# Side-chain substitutions in a minibinder against a Rap1a domain protein

The target is a Rap1a immunity protein domain-containing protein from an unclassified Polynucleobacter. Its binding site combines a helical surface, bearing both aliphatic and charged side chains, with neighbouring loops rich in proline and other hydrophobic residues. The binder is a helical miniprotein of 78 residues.

Target sequence: MKIIHIFSGLLMLLASQAAFSSMTVSNFENKSKTQSVDTYVLGLASGLNAANNALASNESTPLFCFPPFLKLSIANYKEIITLGIKDVSTNKLERQSLDIDPILLKKLIELYPCGYN

Starting binder sequence: MSEAARRVLESFTPAQRELLKRFLRRYLEAVARGEDTKDPGRNVLAFFSGHLPIRDGEPLSPENARVIAEVSEAVLAE

Modelled complex:
């Protein structure tokens, strides 16, 4: 009896740890219309923008540079992620477990390069 | 296509041209549906802000409008 309760508690702890995983390409592609994907993408983009702005404020070169006028929506960021996924691999099994976080960042750097310095 | 438009178009990478095409489609869809075009329009103009002397909220010169139209037509045709 006590061993079963310990296993049940351990399984719930493992499931809780899985809830902190970053979003994979598979999750992004399969759940693309859900609020959970939208919320994740908004948080990711907000965090990348904040980090990028902190670099600029600390006299470091930012990683990407948005031009004036730009008003990216969540849908626009999802399009950018989709373009970045295409660049990573055409092998579905190879890309499924990759995190979208570095894919978005790398694509933002490609699409919105800063001036040479 | 004018030389100015060709220079702007050639300055874009293939990835930038693909994103510009997607943003142009969103703008045109908003126009066709009678929806607010402010943000879709700004996202299109952002591609040109480093190549043409344009400012937010100011009307485009005829020359700049022609360049944007020519580049946009070329990108949509790809």
């Amino acid at each position: 009896m006590k061993i079963i309760h310990i296993f049940s508690g351990l399984l719930m702890l493992l499931a809780s740890q899985a809830a902190f995983s970053s979003m994979t390409v598979s999750n992004f592609e399969n759940k693309s219309k859900t609020q959970s994907v939208d919320t994740y993408v908004l948080g990711l983009a907000s965090g990348l923008n904040a980090a990028n702005n902190a670099l600029a404020s600390n006299e470091s070169t930012p990683l990407f540079c948005f031009p004036p006028f730009l008003k990216l929506s969540i849908a626009n960021y999802k399009e950018i992620i989709t373009l970045g996924i295409k660049d990573v691999s055409t092998n579905k099994l190879e890309r499924q477990s990759l995190d979208i976080d570095p894919i978005l960042l790398k694509k933002l750097i490609e699409l919105y390069p800063c001036g040479y310095n | 296509m004018s030389e100015a438009a060709r220079r702007v178009l050639e300055s874009f990478t293939p990835a930038q041209r693909e994103l510009l095409k997607r943003f142009l489609r969103r703008y045109l869809e908003a126009v066709a549906r009678g929806e607010d075009t402010k943000d879709p329009g700004r996202n299109v103009l952002a591609f040109f802000s480093g190549h043409l002397p344009i400012r937010d909220g100011e009307p485009l010169s005829p020359e700049n409008a022609r360049v944007i139209a020519e580049v946009s037509e070329a990108v949509l045709a790809e």

In the starting complex, helix 2 of the binder lies against the target's helical surface, which includes Glu79, Ile80, Leu83 and Leu111. Helix 3 and the loop after it meet the target loop that carries Phe69, Leu70 and Lys71.

Every structure and every effect on binding described here comes from computation, not experiment. Each mutant is made from, and compared with, the best design so far, called the parent sequence.

## 1. L19I

Bearing the L19I substitution, the binder is predicted to bind the target far less strongly. Leu19, in helix 2, nestles among the target's Ile80, Leu83 and Leu111, whereas the mutant cannot be placed reliably on the target. Isoleucine is just as large and hydrophobic but branches closer to the backbone, which suggests that shape matters in this patch. Leu19 is retained.

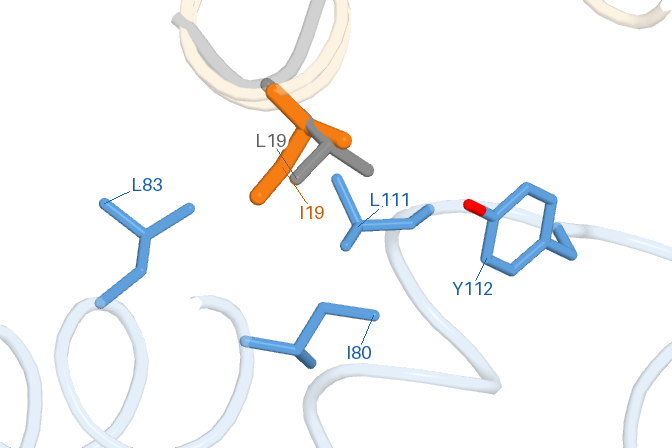
The L19I site, with the old side chain in gray, the new one in orange, and target residues Ile80, Leu83, Leu111 and Tyr112 in blue. Each close-up shows one of several predicted models, with close polar atoms joined by dashes; the text goes by what most predictions agree on, which may be fewer bonds.

## 2. Q16V

Following Q16V, predicted affinity falls sharply relative to the parent sequence. Gln16 of helix 2 rests against the target's Leu111 and hydrogen bonds to its backbone. The mutant has no dependable binding mode, but a short, nonpolar valine side chain could not supply that bond, a plausible reason for the loss. The substitution is discarded.

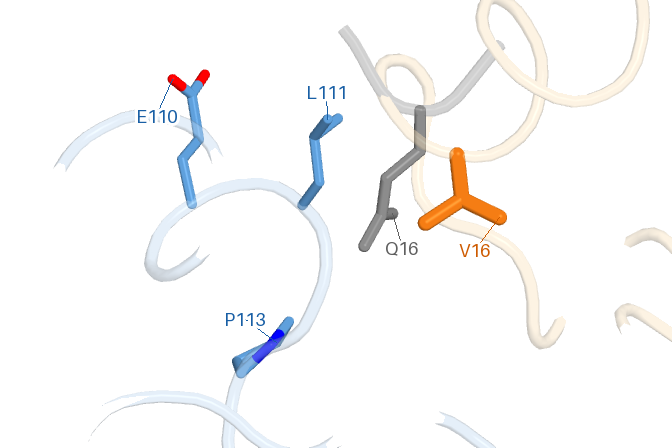
Q16V beside target residues Glu110, Leu111 and Pro113.

## 3. A46S

Set against the parent sequence, A46S gives stronger predicted binding. Ala46, in helix 3, touches the target's Leu70, and serine reaches Phe69 as well. Elsewhere, binder Phe23 gains contact with target Leu70, while binder Leu19 loses contact with target Leu83. The added hydroxyl forms no evident hydrogen bond to the target, so the benefit may come from a closer fit against the loop. A46S joins the parent sequence.

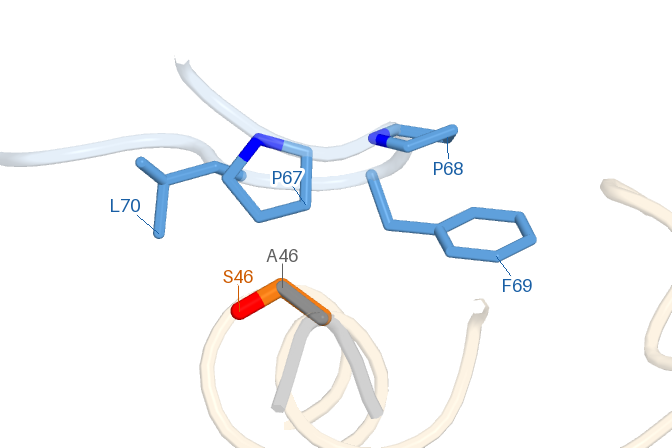
A46S with target residues Pro67, Pro68, Phe69 and Leu70.

## 4. F23L, L45A and H51Y

The binder with F23L, L45A and H51Y is predicted to underperform the parent sequence. Phe23 of helix 2 lies against the target's Leu70, Leu72 and Asn76, whereas leucine here meets Glu79 instead. In helix 3, Ala45 loses the glancing contact that Leu45 makes with target Phe69. In the following loop, Tyr51 reaches target Pro67, where histidine has no lasting partner.

The whole binder also shifts. Its Arg22 gains a salt bridge to target Glu79, but its Arg42 loses a hydrogen bond to the backbone of target Phe69, and its Gln16 and Asp39 lose packing contacts. Removing the aromatic ring at position 23 may drive this movement, although the three effects cannot be separated. None of the substitutions is kept.

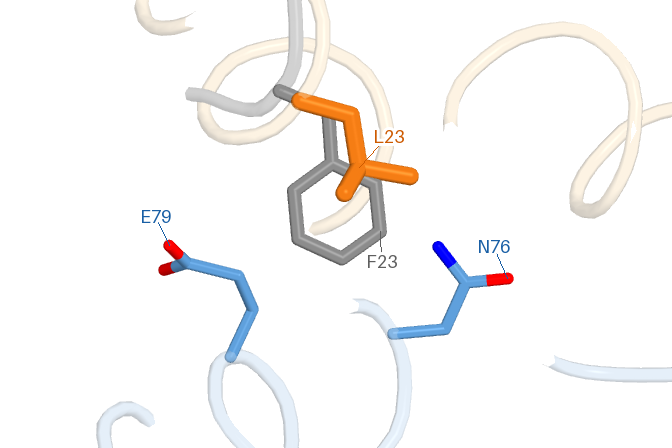
F23L near target Asn76 and Glu79, with the old binder superposed on the new pose.

## 5. L19E

L19E in the binder is expected to lower affinity for the target greatly. In the current parent sequence, Leu19 sits against the target's Leu111 and Tyr112, and with glutamate no credible complex emerges. Burying a carboxylate among these side chains would be costly. Together with L19I, this suggests that the position needs both the hydrophobicity and the shape of leucine, which stays.

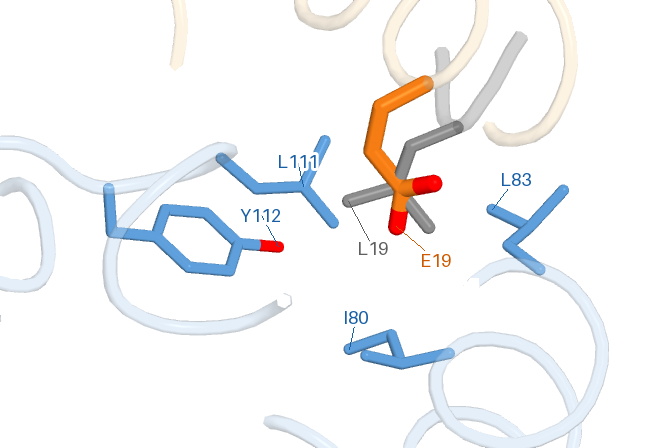
L19E among target residues Ile80, Leu83, Leu111 and Tyr112.

## 6. D39M

Against the target, the D39M form is computed to perform worse than the parent sequence. Asp39, in helix 3, lies against the target's Lys71. Methionine preserves that contact, and binder Leu19 and Asn43 even gain contacts with target Leu83 and Leu70, respectively. Packing therefore does not explain the decline, though a negative charge near the lysine may be useful even without a salt bridge. Asp39 is retained.

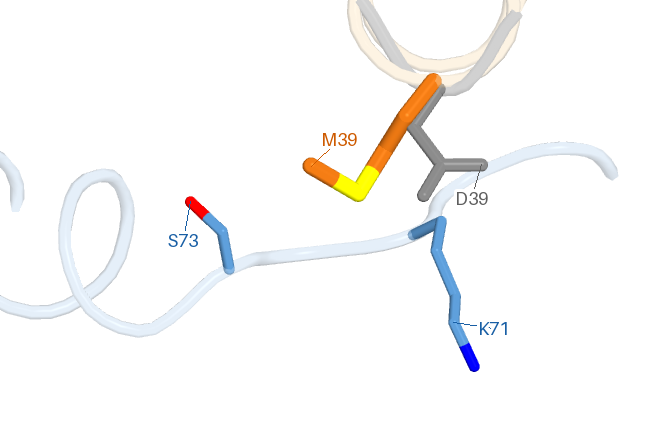
D39M beside target Lys71 and Ser73.

## 7. D56I

With the D56I substitution, the binder holds the target with about the same predicted strength. Aspartate and isoleucine at this loop position both touch the target's Phe69, and in the mutant binder Leu45 also settles against that residue. The extra hydrophobic surface brings no clear benefit, so the parent sequence is unchanged.

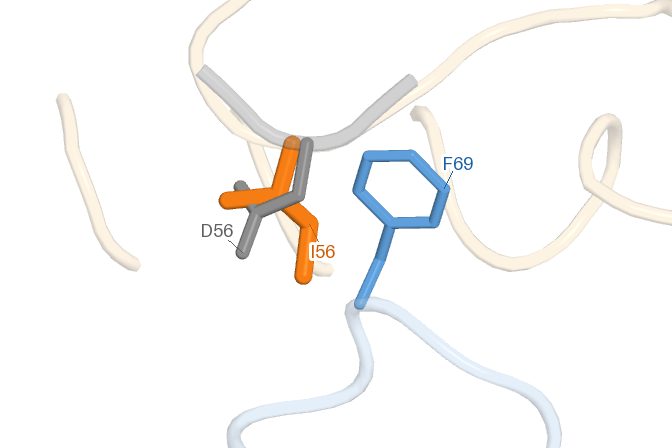
D56I next to target Phe69.

## 8. R66E

Computed affinity following R66E stays close to that of the parent sequence. Position 66 lies in helix 4 of the binder, where neither arginine nor glutamate makes persistent contact with the target. This probably explains why even a charge reversal is tolerated. The substitution is not carried forward.

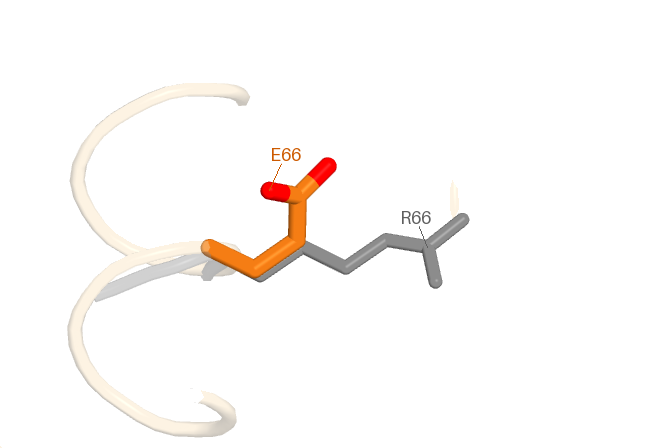
R66E, with no target residue near enough to be drawn.

## 9. R26L, L45Y and I54V

Compared with the parent sequence, the mutant combining R26L, L45Y and I54V is predicted to be far weaker. It has no well-defined position on the target. In the parent sequence, Arg26 of helix 2 forms a salt bridge with target Glu79, while Leu45 grazes target Phe69 and the binder's loop residue Ile54 leans on it. Loss of the charge pair, the bulk of tyrosine and the shorter reach of valine could each contribute. All three are discarded.

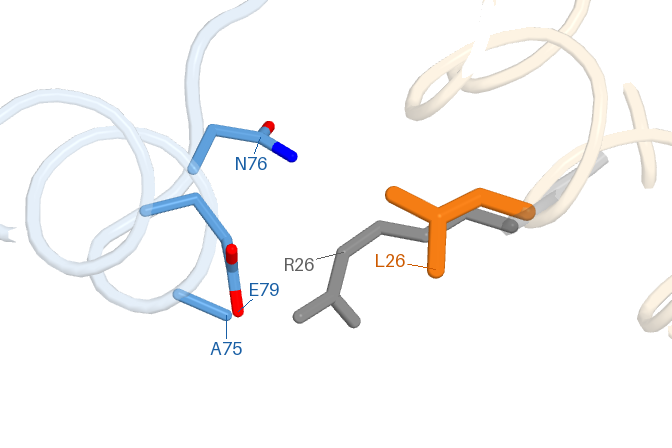
R26L with target residues Ala75, Asn76 and Glu79.

## 10. F23K

The binder with F23K falls far short of the parent sequence in predicted binding. Phe23 spans the target's Leu70, Leu72 and Asn76, where loop meets helix, and the lysine mutant yields no trustworthy complex. A flexible, charged chain is presumably a poor replacement for a broad nonpolar ring beside these leucines. Phe23 stays.

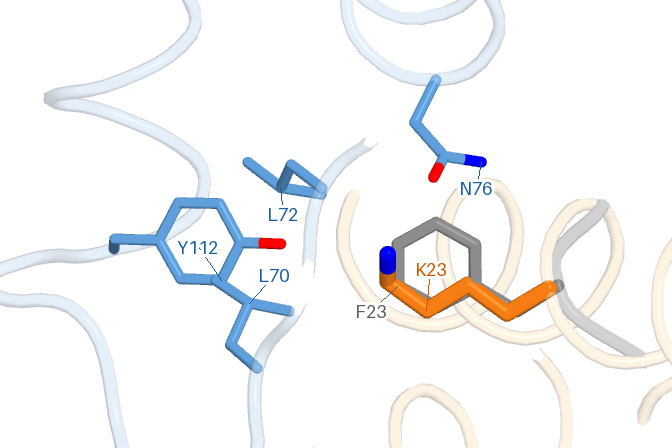
F23K superposed on the parent pose, with target Leu70, Leu72, Asn76 and Tyr112.

## 11. A15R

A15R is expected to reduce the binder's affinity substantially. Ala15, in helix 2, only brushes the target's Lys107, Glu110 and Leu111. Arginine forms a salt bridge with target Asp87, but it also brings positive charge close to Lys107, and binder Arg22 loses contact with target Leu83. Repulsion and disturbed packing seem to outweigh the new pair, a reminder that a charge interacts with all its neighbours. The substitution is rejected.

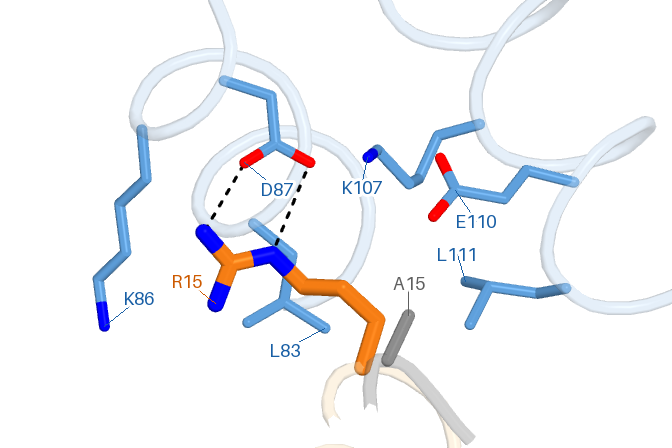
A15R with target residues Leu83, Lys86, Asp87, Lys107, Glu110 and Leu111.

## 12. D39E

The D39E form is predicted to perform far worse against the target than the parent sequence. Asp39 abuts the target's Lys71, and although glutamate conserves the charge, the mutant's placement is uncertain. Charge alone thus cannot explain the preference for aspartate. Since methionine and glutamate are both longer, the position may call for a short side chain. Asp39 again remains.

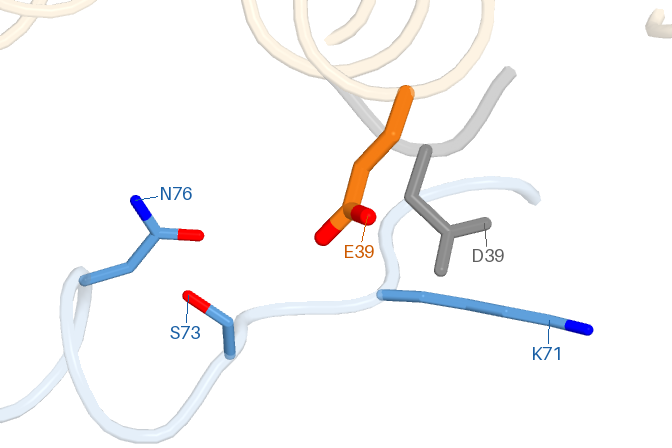
D39E near target Lys71, Ser73 and Asn76.

## 13. Q16H, F23R and R42K

Bearing Q16H, F23R and R42K, the binder is modelled as binding much less strongly. No reliable complex is obtained, so only the original contacts offer clues. Gln16 hydrogen bonds to the backbone of target Leu111, and Phe23 covers target Leu70 and Leu72. Arg42, in helix 3, lies along target Phe69 and Lys71 and hydrogen bonds to the Phe69 backbone. The mutant alters both donors and puts a charge in a nonpolar position, any of which could be damaging. The parent sequence stands.

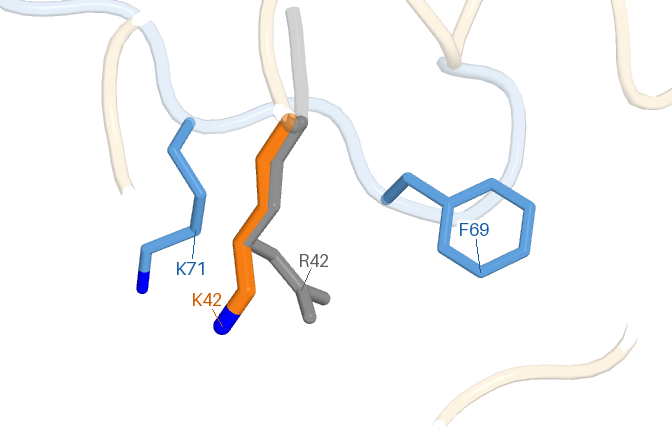
R42K superposed on the parent pose, beside target Phe69 and Lys71.

## 14. A15L, K38E and V67T

Following A15L, K38E and V67T, predicted affinity rises greatly over that of the parent sequence. Where Ala15 hardly reaches the target, Leu15 fits against its Leu83, Lys107 and Leu111. Unlike arginine, leucine can cover this surface without bringing a like charge to the lysine.

Binder positions 38, in helix 3, and 67, in helix 4, have no sustained target contact before or after. A15L is therefore the likeliest contributor, but no mutant isolates it, and indirect effects of the others remain possible. All three enter the parent sequence.

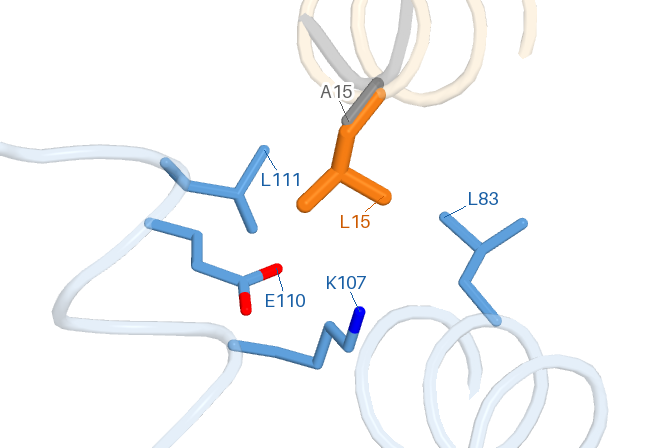
A15L with target residues Leu83, Lys107, Glu110 and Leu111.

## 15. L45A

Measured against the parent sequence by computation, L45A is weaker. Leu45 only skims the target's Phe69, whereas the smaller alanine makes firmer contact with it, so the contacts do not account for the result. Leucine may help support the binder's own structure around helix 3. It is retained.

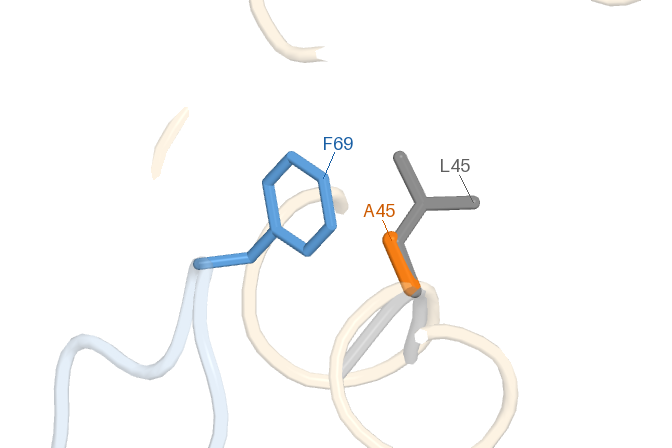
L45A next to target Phe69.

## 16. Q16W, R42Y and R55V

The binder with Q16W, R42Y and R55V is predicted to underperform the parent sequence by a wide margin. It adopts no convincing binding mode. Bulky aromatics replace Gln16 and Arg42, probably disrupting their hydrogen bonds to the target backbone at Leu111 and Phe69. Arg55, in the binder's loop, has only marginal contact with Phe69, though a role for its replacement cannot be excluded. None is carried forward.

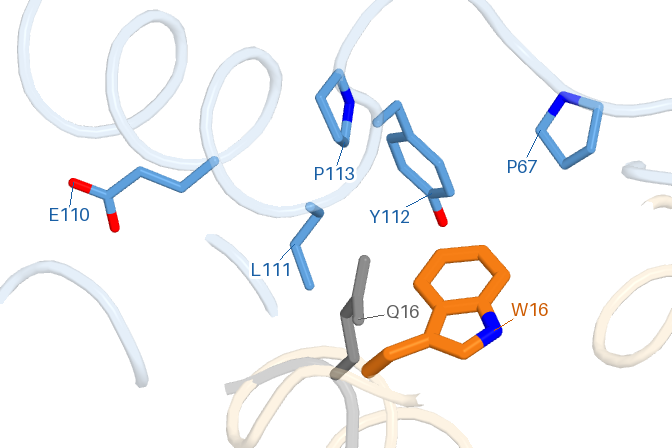
Q16W superposed on the parent pose, with target Pro67, Glu110, Leu111, Tyr112 and Pro113.

## 17. S46L

S46L in the binder is expected to lower affinity severely. Ser46 fits against the target's Phe69 and Leu70, and with leucine the complex can no longer be modelled with confidence. Although those neighbours are hydrophobic, space appears to be limiting: alanine is accommodated, serine does better, and leucine is probably too large. Ser46 stays.

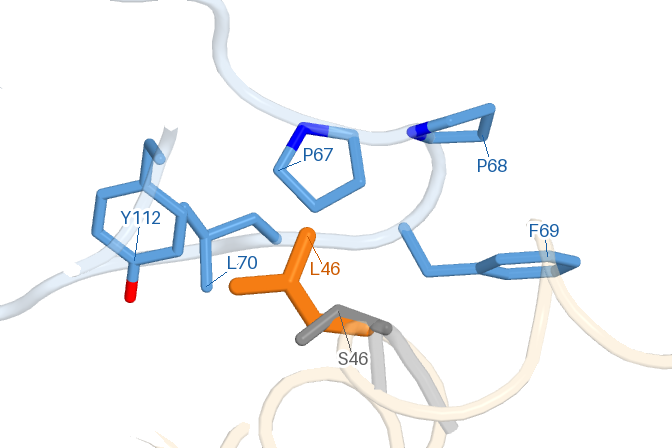
S46L superposed on the parent pose, with target Pro67, Pro68, Phe69, Leu70 and Tyr112.

## 18. G41R

Against the target, the G41R form is predicted to perform better than the parent sequence. Neither glycine nor arginine at this helix 3 position engages the target steadily, but binder Leu45, one turn along, now rests against target Phe69. Glycine favours helices poorly, so arginine may act indirectly by steadying the helix that faces the target loop. G41R is adopted.

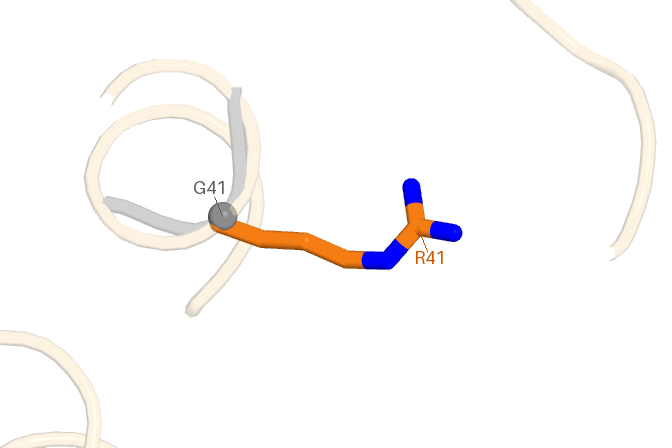
G41R, with no target residue within drawing distance.

## 19. R42I, S46L and S49W

Carrying R42I, S46L and S49W, the binder is predicted to bind far less strongly. All three original residues face the target loop from helix 3: Arg42 bonds to the backbone of Phe69, Ser46 meets Phe69 and Leu70, and Ser49 meets Pro68 and Phe69. The mutant cannot be positioned reliably. S46L alone already causes a large predicted loss, so little can be concluded about the other two substitutions. All are discarded.

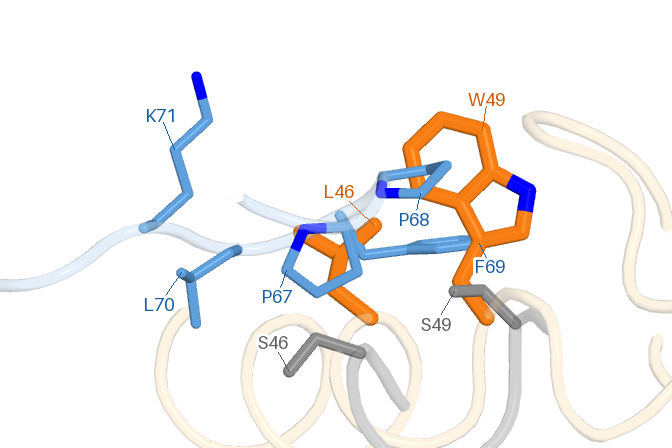
S46L and S49W superposed on the parent pose, with target residues Pro67 through Lys71.

## The final design

The best design carries A15L, K38E, G41R, A46S and V67T. It is predicted to bind far better than the starting design, and its interface is modelled with confidence.

Final binder sequence: MSEAARRVLESFTPLQRELLKRFLRRYLEAVARGEDTEDPRRNVLSFFSGHLPIRDGEPLSPENARTIAEVSEAVLAE

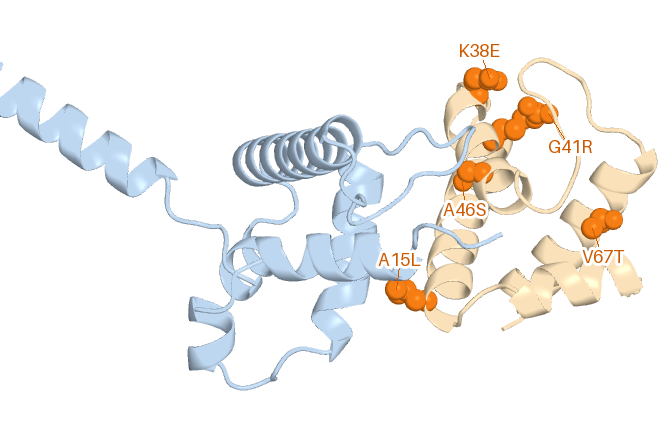
The whole final complex, with the target in pale blue, the binder in pale orange, and side chains that differ from the start as orange spheres.

## What this target wants from a binder

Along binder helix 2, the predictions favour well-fitted hydrophobic side chains flanked by polar contacts. Leu15 and Leu19 cover the target surface around Leu83 and Leu111, and Phe23 lies against target Leu70, Leu72 and Asn76. Gln16 supplies a hydrogen bond to the target backbone. Arg26 pairs with target Glu79, although its contribution is not tested alone.

Along helix 3, they favour short side chains at Asp39 and Ser46, leucine at position 45, and arginine over glycine at position 41, perhaps for helix stability. Binder Arg42 and Asn43 hydrogen bond to the backbone of the target loop, whose Phe69 is further enclosed by binder Ser49, Ile54 and Asp56. Binder positions 56 and 66 tolerate the replacements tried, without gain.

The predictions argue against isoleucine or glutamate at binder position 19, positive charge at 15 or 23, loss of the glutamine at 16, a longer side chain at 39 and bulk at 46. Even conservative substitutions can be costly here, so the favoured side chains match the target in length and shape as well as in charge and polarity.